# Changing a nanobody against a bacterial DUF4019 protein

The target, a bacterial DUF4019 domain-containing protein: MNEHDGQVDEARAAAEAWLAWVDRGDAHEAWRRASELFRRMVSEEKWRESLERAQLPVGRAVSRTFRSGTYTTELPGAPDGEYVVLEYATTFERKRNGVETVTMQREADGEWRLSGYYIR

The starting binder, a nanobody: QVQLQESGGGLVQAGGSLRLSCAASGSLLLFFATGWYRQAPGKEREFVAAIESDGSTNYADSVKGRFTISRDNAKNTVYLQMNSLKPEDTAVYYCAVRLLSDSEPDYWGQGTQVTVSS

Folding the sequences together gives this model.
């Protein structure tokens, strides 16, 4: 058992709840539910535009397999705090070997919220 | 709001080197892909190099082996080391951020001029 499996499990549950909004195409709810850090970096308008552009060529997620979660309090360039970097192997309708990287940040109220999301 | 600032442009002889810097506000470079694009007079803006959030890199064929993109997360800065410069590398160079992979950049810097004299 890894030392931080509890935090990774909590962050993973929050990430998958967040990803459900992305999977539905609900850019507004996904943005609203992201961390304060994310919302300050990325306007809702830019997020919506970017998500629509990214989803058009690949389609919706068909299946998602958890690959790894890495807990850290040392994430250079980010505010001090607790983070979990999650990776998923994700099949999209038009991209079978997709990878989603989801970075969750523990906010002051103890909840894990989205601070980074990347599809490759 | 995200801000990107390029620096390091200038005039250089063919065969010379320049290092461009792109400083970002906040934690932008850590979480998103950052790239360099360039636009020569009368041409469309073209991709030069990118560094993904996971650190992997990609280059346009015309610059492979001559240009190197790198990132210093603690400084929120991405660099483009340009070696063996040619007159055809003359352009305005833009730093840009893509929020999601395979999409057009969402945020652009103001650009920095690179001029390579023969």

The site on the target combines a helical stretch from Leu37 to Ala54, a loop from Leu75 to Pro79, and strands carrying Thr103 and Ser115 through Arg120. At the start, the binder's CDR1 lies against Met41, Val42 and the loop, CDR2 reaches Tyr118 and Arg120, and CDR3 runs from Lys46 to Ala54.

Every structure and binding outcome here comes from computation, and none from experiment. Numbering runs sequentially along each chain, without an antibody scheme. Changed residues always belong to the binder, and the residues they touch belong to the target. The working design is the best so far, initially the starting binder.

## Glu52 to Asp and Arg98 to Asn

Glu52 in CDR2 hydrogen-bonds to the target's Tyr118, which Arg98 in CDR3 only grazes. Is a colleague right to expect poorer binding from this pair of changes?

No, predicted binding is stronger, and both are carried forward. Asp52 forms a salt bridge with Arg120, and Asn98 rests against Tyr118. The binder's Ser53 also gains a hydrogen bond to Arg120, and its Ser101 and Asp102 bond to Tyr118. Shorter side chains may let the loops settle against this strand, though neither change is tested alone.

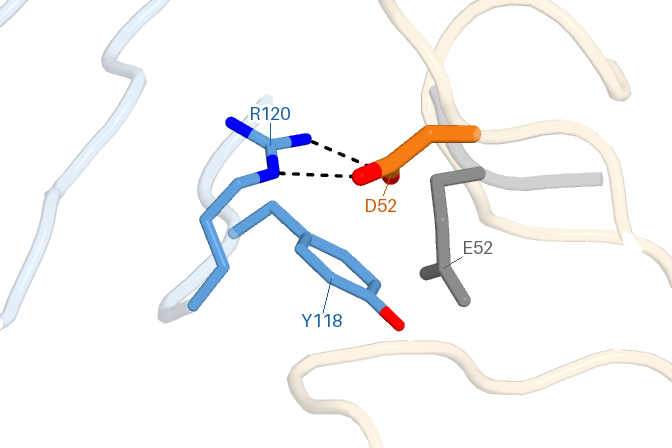
Glu52 to Asp beside Tyr118 and Arg120, with the old side chain gray, the new one orange and the target's residues blue. Only one of the repeated predictions is pictured each time, with dashes for its possible hydrogen bonds; only those that persist from model to model count as bonds in the text.

## Ser101 to Asn and Tyr107 to Lys

In CDR3, Ser101 touches Ala54 and Ile119 and bonds to Tyr118 through its backbone, while Tyr107 lies against Lys46. How does predicted binding compare with the working design after these changes?

It is far worse. Asn101 only brushes the target, Lys107 finds no lasting partner, and the binder's Asp106 loses its backbone bond to Lys46. Asparagine may be too large here, and the new lysine may be repelled by Lys46.

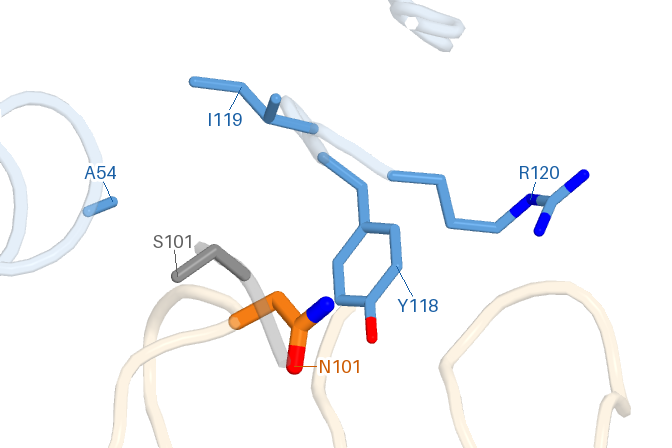
Ser101 to Asn near Ala54, Tyr118, Ile119 and Arg120.

## Asn98 to Leu and Leu100 to Pro

Asn98 rests on Tyr118. Leu100, also in CDR3, nestles against Trp47, Ser50 and Leu51 and makes a backbone hydrogen bond with Ile119. Would you rate these changes positive, negative or null for predicted affinity?

Strongly negative. Pro100 keeps those contacts, but Leu98 hardly reaches Tyr118, and the binder's Leu28 leaves Leu37, Gly77 and Ala78. Proline's rigid ring may strain CDR3, with effects that spread to CDR1.

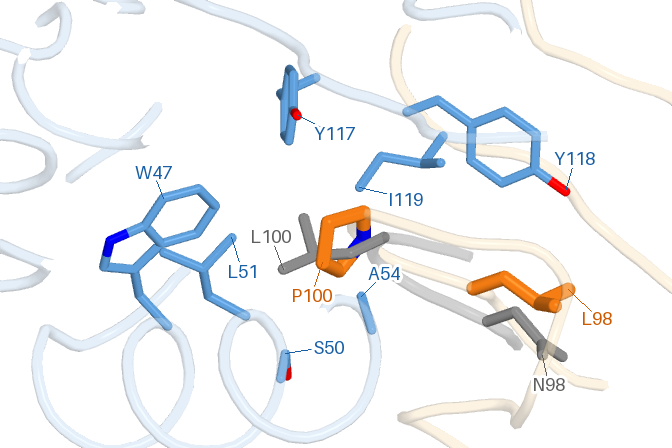
Leu100 to Pro and Asn98 to Leu, with Trp47, Leu51, Tyr118 and Ile119.

## Leu29 to Ser, Phe32 to Tyr and Asn98 to Ser

In CDR1, Leu29 has no steady partner, and Phe32 skims Met41, Val42 and Tyr118. Asn98 still rests on Tyr118. Is this variant predicted to bind less or more avidly than the working design?

More avidly, so all three changes stay. The pose shifts: Ser29 hydrogen-bonds to the backbone of Pro76, and Tyr32 lies on Tyr118, Ile119 and Arg120. The binder's Gln1 and Val2 gain backbone bonds with Arg40 and Met41, and Gln1 also bonds to Ser43. These new anchors probably outweigh the contacts given up at its position 98 and Leu28.

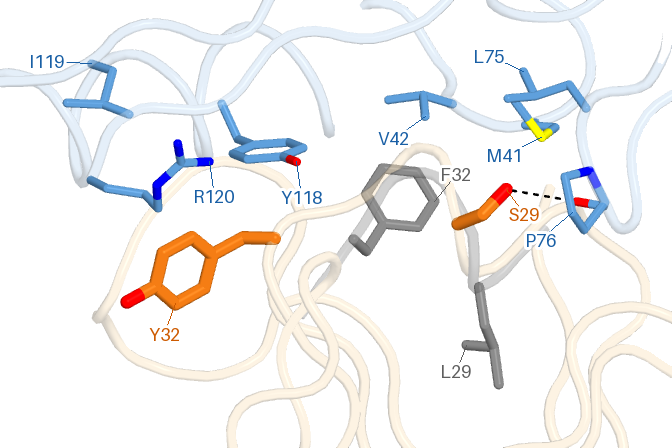
Phe32 to Tyr and Leu29 to Ser, with Met41, Pro76, Tyr118 and Arg120.

## Ser27 to Tyr and Leu100 to Val

Ser27 in CDR1 bonds to the backbone of Gly77 and touches Ala78. Leu100 fills a pocket lined by Trp47, Ser50, Leu51, Ala54 and Tyr117. Which word fits the variant's predicted binding, stronger or weaker?

Weaker. Val100 keeps the pocket contacts, but Tyr27 loses the loop and merely grazes Phe38 and Met41. The binder's Leu30 also leaves Met41 and Thr103. The bulky ring may unsettle CDR1, although valine could share the blame.

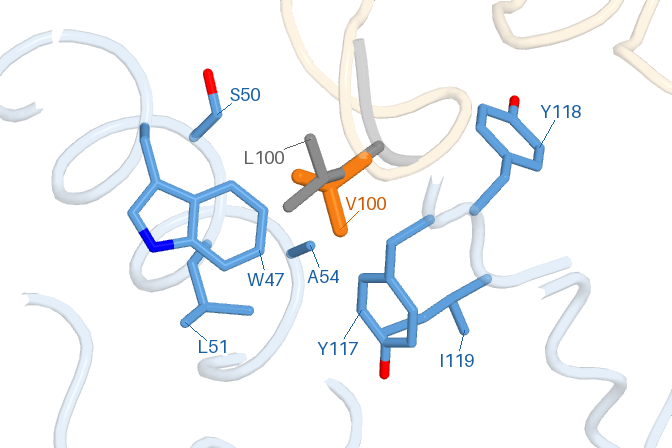
Leu100 to Val among Trp47, Ser50, Leu51, Ala54 and Tyr117.

## Leu100 to Thr and Asp106 to Leu

Leu100 occupies its pocket. Further along CDR3, Asp106 hydrogen-bonds to Lys46 and Ser50 and forms a salt bridge with Arg53. Does predicted binding survive these changes intact?

Yes, it is about the same, and the working design stands. Thr100 still touches Trp47 and Tyr117, holds the backbone bond with Ile119 and adds hydrogen bonds to Ser50. Leu106 lies along Lys46, Glu49 and Ser50. The new hydroxyl may compensate for lost contacts, and the salt bridge seems dispensable in this pairing.

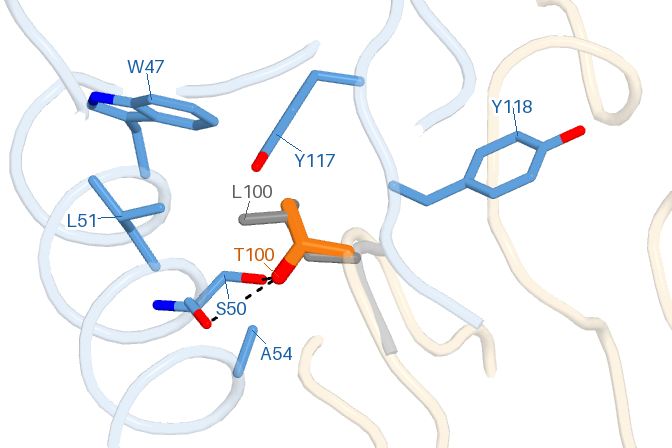
Leu100 to Thr among Trp47, Ser50, Leu51 and Tyr117.

## Phe31 to Glu and Pro105 to Phe

Phe31 in CDR1 covers Met41 and Val42, while Pro105 in CDR3 just brushes Arg53. Would a colleague be right to expect poorer binding than the working design offers?

Yes, predicted binding is far poorer. Glu31 makes no lasting contact, the binder's Leu30 slips off Met41 and Thr103, and Phe105 only brushes Arg53. The likelier cause is the carboxylate, which suits a hydrophobic patch badly.

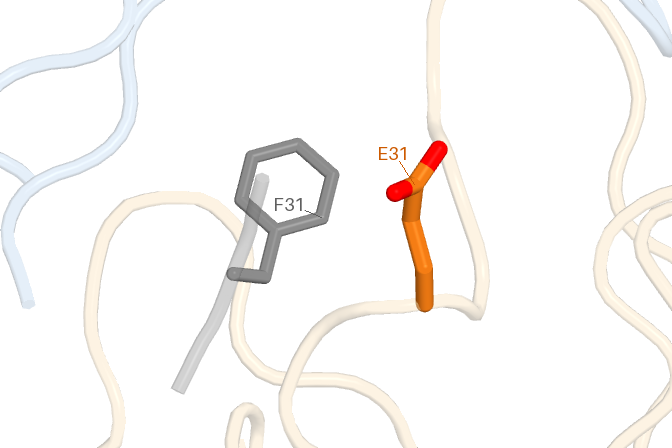
Phe31 to Glu, with the old binder laid onto the new pose and no target residue close enough to draw.

## Ser27 to Gly, Tyr32 to Trp and Asp106 to Gln

Ser27 holds Gly77 and Ala78, Tyr32 lies on Tyr118, Ile119 and Arg120, and Asp106 engages Lys46, Ser50 and Arg53. Following these changes, how does the binder compare with the working design?

It is predicted to bind worse. Trp32 keeps the same neighbors, but Gly27 has only a backbone bond with Gly77, and Gln106 loses the salt bridge and the hydrogen bond to Ser50. Leucine was tolerated at 106 alongside Thr100, so the missing charge is an incomplete explanation. Several small losses may add up.

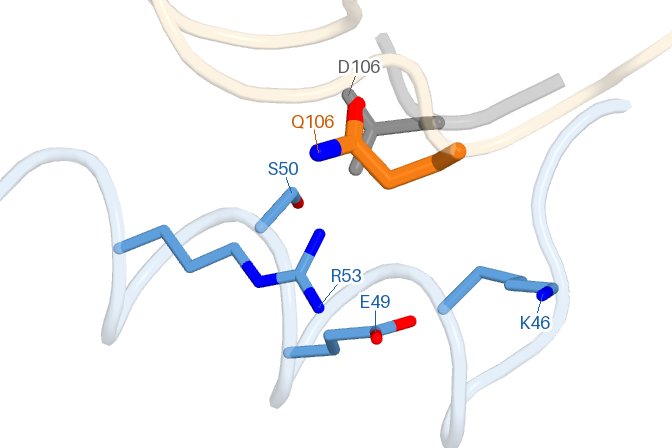
Asp106 to Gln beside Lys46, Glu49, Ser50 and Arg53.

## Ser27 to Met, Phe31 to Tyr and Ser101 to Leu

Ser27 sits at Gly77 and Ala78, Phe31 on Met41 and Val42, and Ser101 against Ala54. Is the predicted effect on affinity positive, negative or null?

Negative, by a wide margin. Met27 trades its hydrogen bond for contacts with Leu37 and Met41, and Leu101 reaches Ile119. Tyr31, however, scarcely touches Met41 or Tyr118, and the binder's Leu30 loses Met41. The added hydroxyl may fit the hydrophobic patch poorly, or the larger side chains may push the loops out of place.

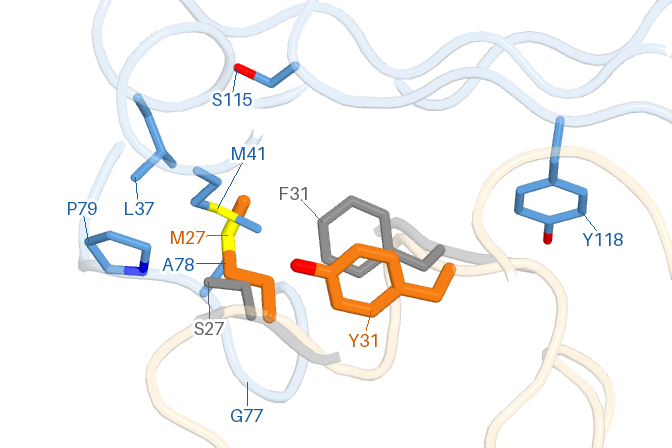
Ser27 to Met and Phe31 to Tyr, with Leu37, Met41, Gly77, Ala78 and Tyr118.

## Ser29 to Thr and Leu100 to Tyr

Ser29 bonds to the backbone of Pro76, and Leu100 sits in the pocket beside Trp47. Should we expect this variant to bind less or more avidly than the working design?

Less avidly, by the prediction. Thr29 preserves its bond. Tyr100 touches Phe38, Trp47 and Ser50 but loses Leu51, Ala54 and Tyr117, and the binder's Asp54 loses its salt bridge with Arg120. The ring is probably too large to sit as leucine does.

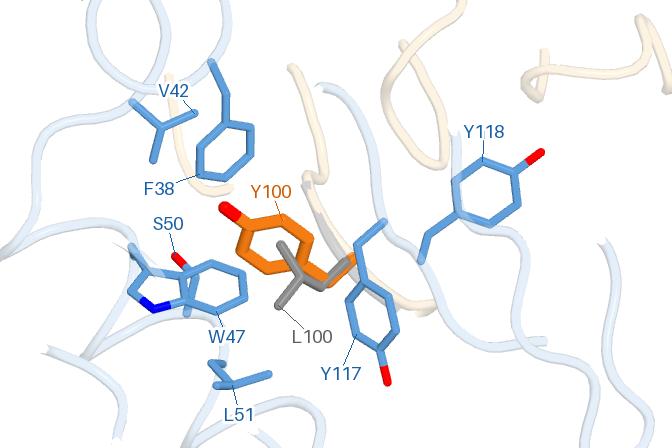
Leu100 to Tyr among Phe38, Trp47, Ser50, Leu51 and Tyr117.

## Leu100 to Trp and Ser101 to Met

Leu100 fills the pocket and pairs its backbone with Ile119, while Ser101 touches Ala54. Is predicted binding stronger or weaker with these changes?

Much weaker. Trp100 moves to Ala54, Val58 and Ile119, abandoning Trp47 and the backbone bond, and Met101 rests on Arg120. The indole apparently cannot fit the pocket, and the long methionine may add to the displacement.

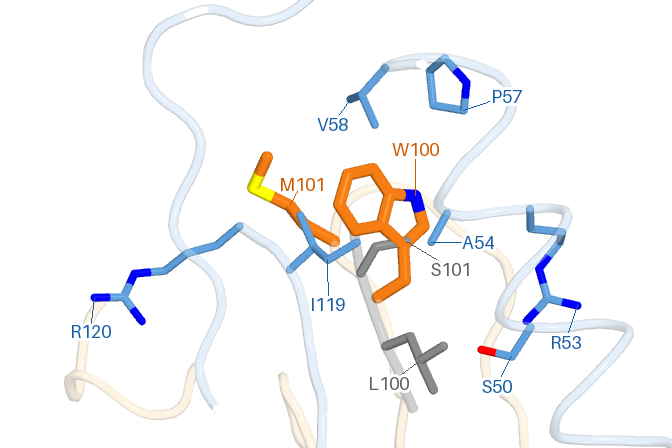
Leu100 to Trp and Ser101 to Met, with Ala54, Val58, Ile119 and Arg120.

## Phe31 to Tyr, Ser53 to Tyr and Ser101 to Glu

Phe31 covers Met41 and Val42, Ser53 in CDR2 touches and hydrogen-bonds to Tyr118, and Ser101 meets Ala54. Does predicted binding come through intact?

No, it weakens greatly. The complex has no reliable predicted arrangement, so contacts cannot explain the result. Tyr31 and larger residues at 101 have both appeared in poor variants already, which makes them suspects without clearing Tyr53.

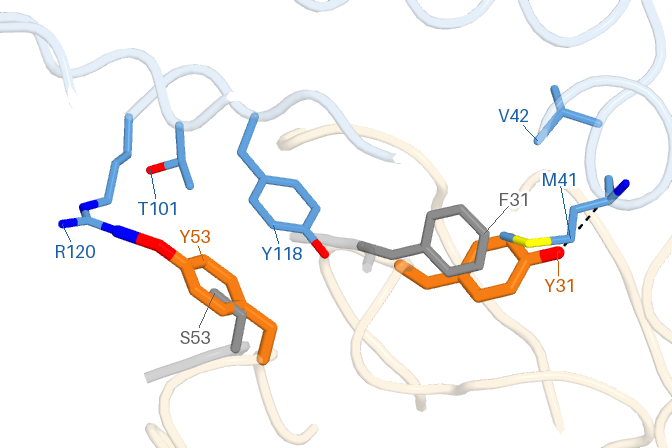
Phe31 to Tyr and Ser53 to Tyr, with Met41, Val42, Tyr118 and Arg120.

## Leu30 to Asp and Leu99 to Phe

Leu30 in CDR1 sits against Met41, Leu75, Thr103 and Gly116. Leu99 in CDR3 touches Val42 and Ser50. A colleague expects this variant to bind more poorly than the working design; do you agree?

The prediction agrees, and the drop is large. The binder's placement is too uncertain to read contacts from it. Burying aspartate on a largely nonpolar surface would be costly, and phenylalanine may crowd Val42.

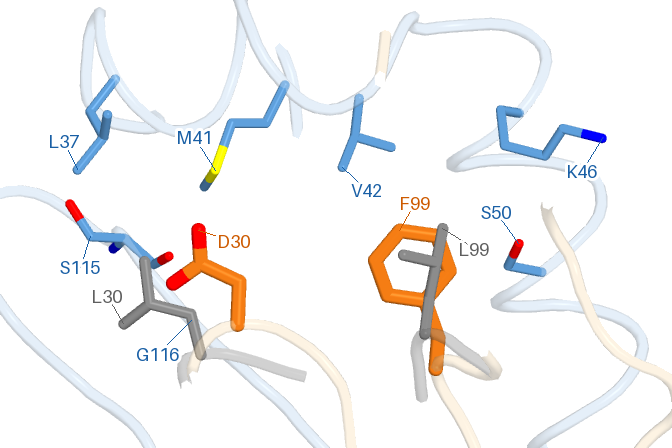
Leu30 to Asp and Leu99 to Phe, laid onto the earlier design's pose near Met41, Val42, Ser50 and Gly116.

## Phe31 to Asp, Tyr32 to Leu and Leu100 to Ile

Phe31 covers Met41 and Val42, Tyr32 lies along Tyr118 to Arg120, and Leu100 fills the pocket. Where do these changes leave predicted binding relative to the working design?

Far lower, with no trustworthy pose to inspect. Asp31 echoes the earlier glutamate in bringing charge to a hydrophobic patch, a plausible cause. The effects of Leu32 and Ile100 cannot be separated from it.

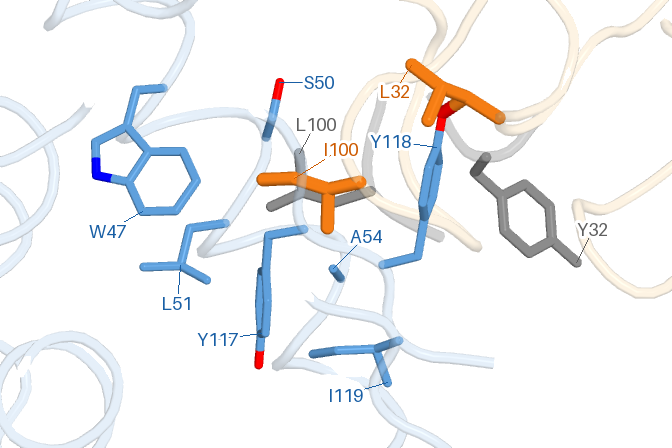
Leu100 to Ile and Tyr32 to Leu, with Trp47, Leu51, Tyr118 and Ile119.

## Leu100 to Met and Asp106 to Leu

Leu100 combines pocket contacts with its backbone bond to Ile119, and Asp106 engages Lys46, Ser50 and Arg53. How would you rate this pair for predicted affinity: positive, negative or null?

Negative. Met100 fills the pocket and reaches Tyr118 but loses the backbone bond, while Leu106 touches Lys46 and Ser50. The same Leu106 with Thr100 matched the working design, so here threonine is preferred to methionine. The longer chain may hold the backbone away from Ile119.

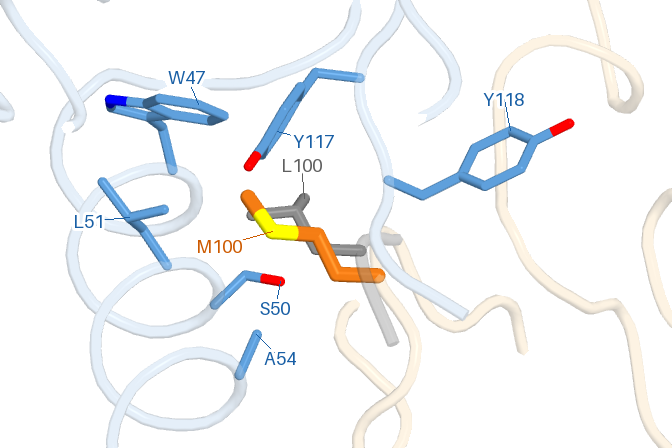
Leu100 to Met among Trp47, Leu51, Ala54, Tyr117 and Tyr118.

## Ser53 to Asn and Ser98 to Asn

Ser53 touches and hydrogen-bonds to Tyr118, while Ser98 has no steady contact with the target. Will the variant be predicted to bind less or more avidly than the working design?

More avidly, and both changes are kept. Asn53 engages Tyr118 as serine did, and Asn98 remains without a partner. The binder's Asp54 even loses its salt bridge with Arg120, and its Leu99 leaves Ser50. The contacts do not explain the gain; the asparagines may help shape the loops.

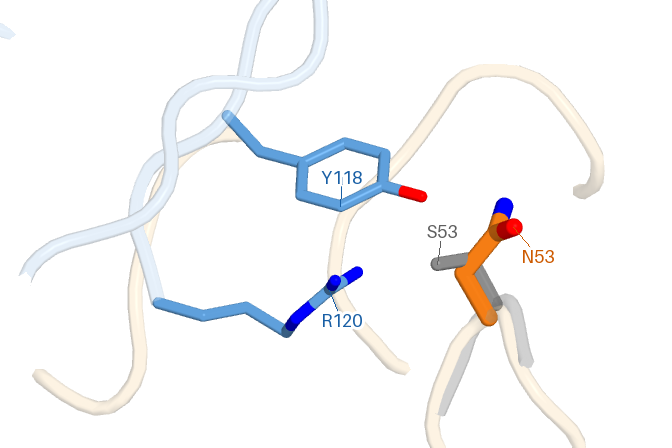
Ser53 to Asn beside Tyr118 and Arg120.

## Tyr32 to Phe and Leu100 to Pro

Tyr32 now lies on Tyr118 and Arg120, and Leu100 still fills its pocket. Which describes the variant's predicted binding, stronger or weaker?

Weaker, and greatly so. Phe32 keeps both neighbors. Pro100 retains Ser50, Ala54 and the backbone bond with Ile119 but loses Trp47, Leu51 and Tyr117. The earlier proline variant fared badly even with its pocket contacts intact, so backbone strain is a plausible common cause.

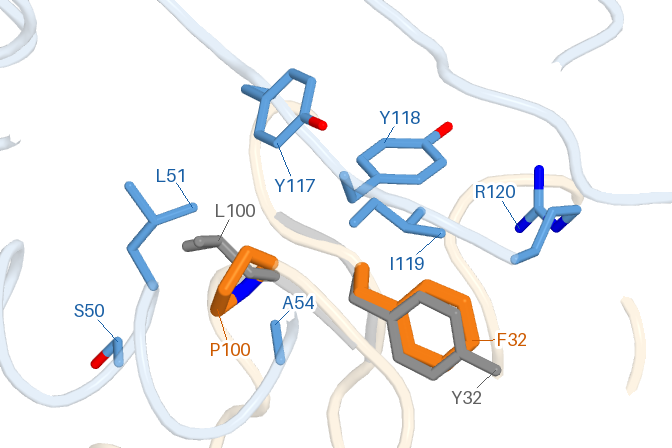
Leu100 to Pro and Tyr32 to Phe, with Ser50, Ala54, Tyr118 and Arg120.

## The best design and what the target wants

The best design overall: QVQLQESGGGLVQAGGSLRLSCAASGSLSLFYATGWYRQAPGKEREFVAAIDNDGSTNYADSVKGRFTISRDNAKNTVYLQMNSLKPEDTAVYYCAVNLLSDSEPDYWGQGTQVTVSS

It differs from the start by Leu29 to Ser, Phe32 to Tyr, Glu52 to Asp, Ser53 to Asn and Arg98 to Asn. It is predicted to bind far better, with a confidently modelled interface.

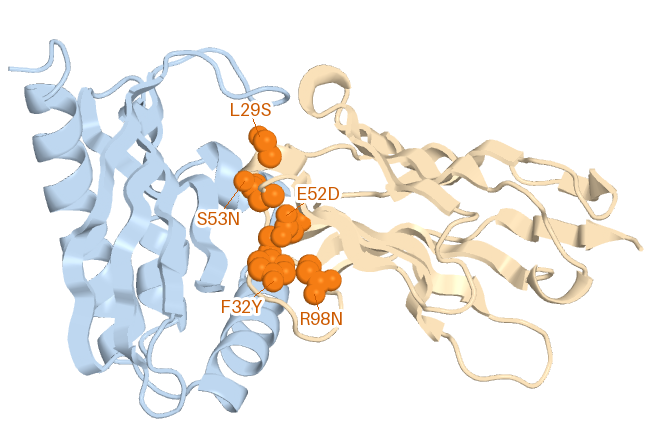
The whole final complex, with the target pale blue, the binder pale orange and side chains that differ from the start as orange spheres.

The predictions favor hydrophobic anchors of moderate size: the binder's Leu30 and Phe31 around the target's Met41, Leu99 on Val42, and Leu100 in the Trp47 pocket with its backbone paired to Ile119. Threonine at 100 holds level when accompanied by Leu106.

Around these anchors, they favor small hydrogen-bonding residues at 27 and 29 facing the target's Pro76 and Gly77, Tyr32 and Asn53 against its Tyr118, and a small serine at 101. The binder's Gln1, Val2 and Tyr107 bond to the backbone from Arg40 to Ser43. Its Asp106 suits Lys46, Ser50 and Arg53, though the charge appears negotiable.

The predictions disfavor variants with an acid at 30 or 31, tyrosine at 31, proline or an aromatic ring at 100, or anything larger than serine at 101. Since every trial combines changes, these preferences are firmest where several variants agree.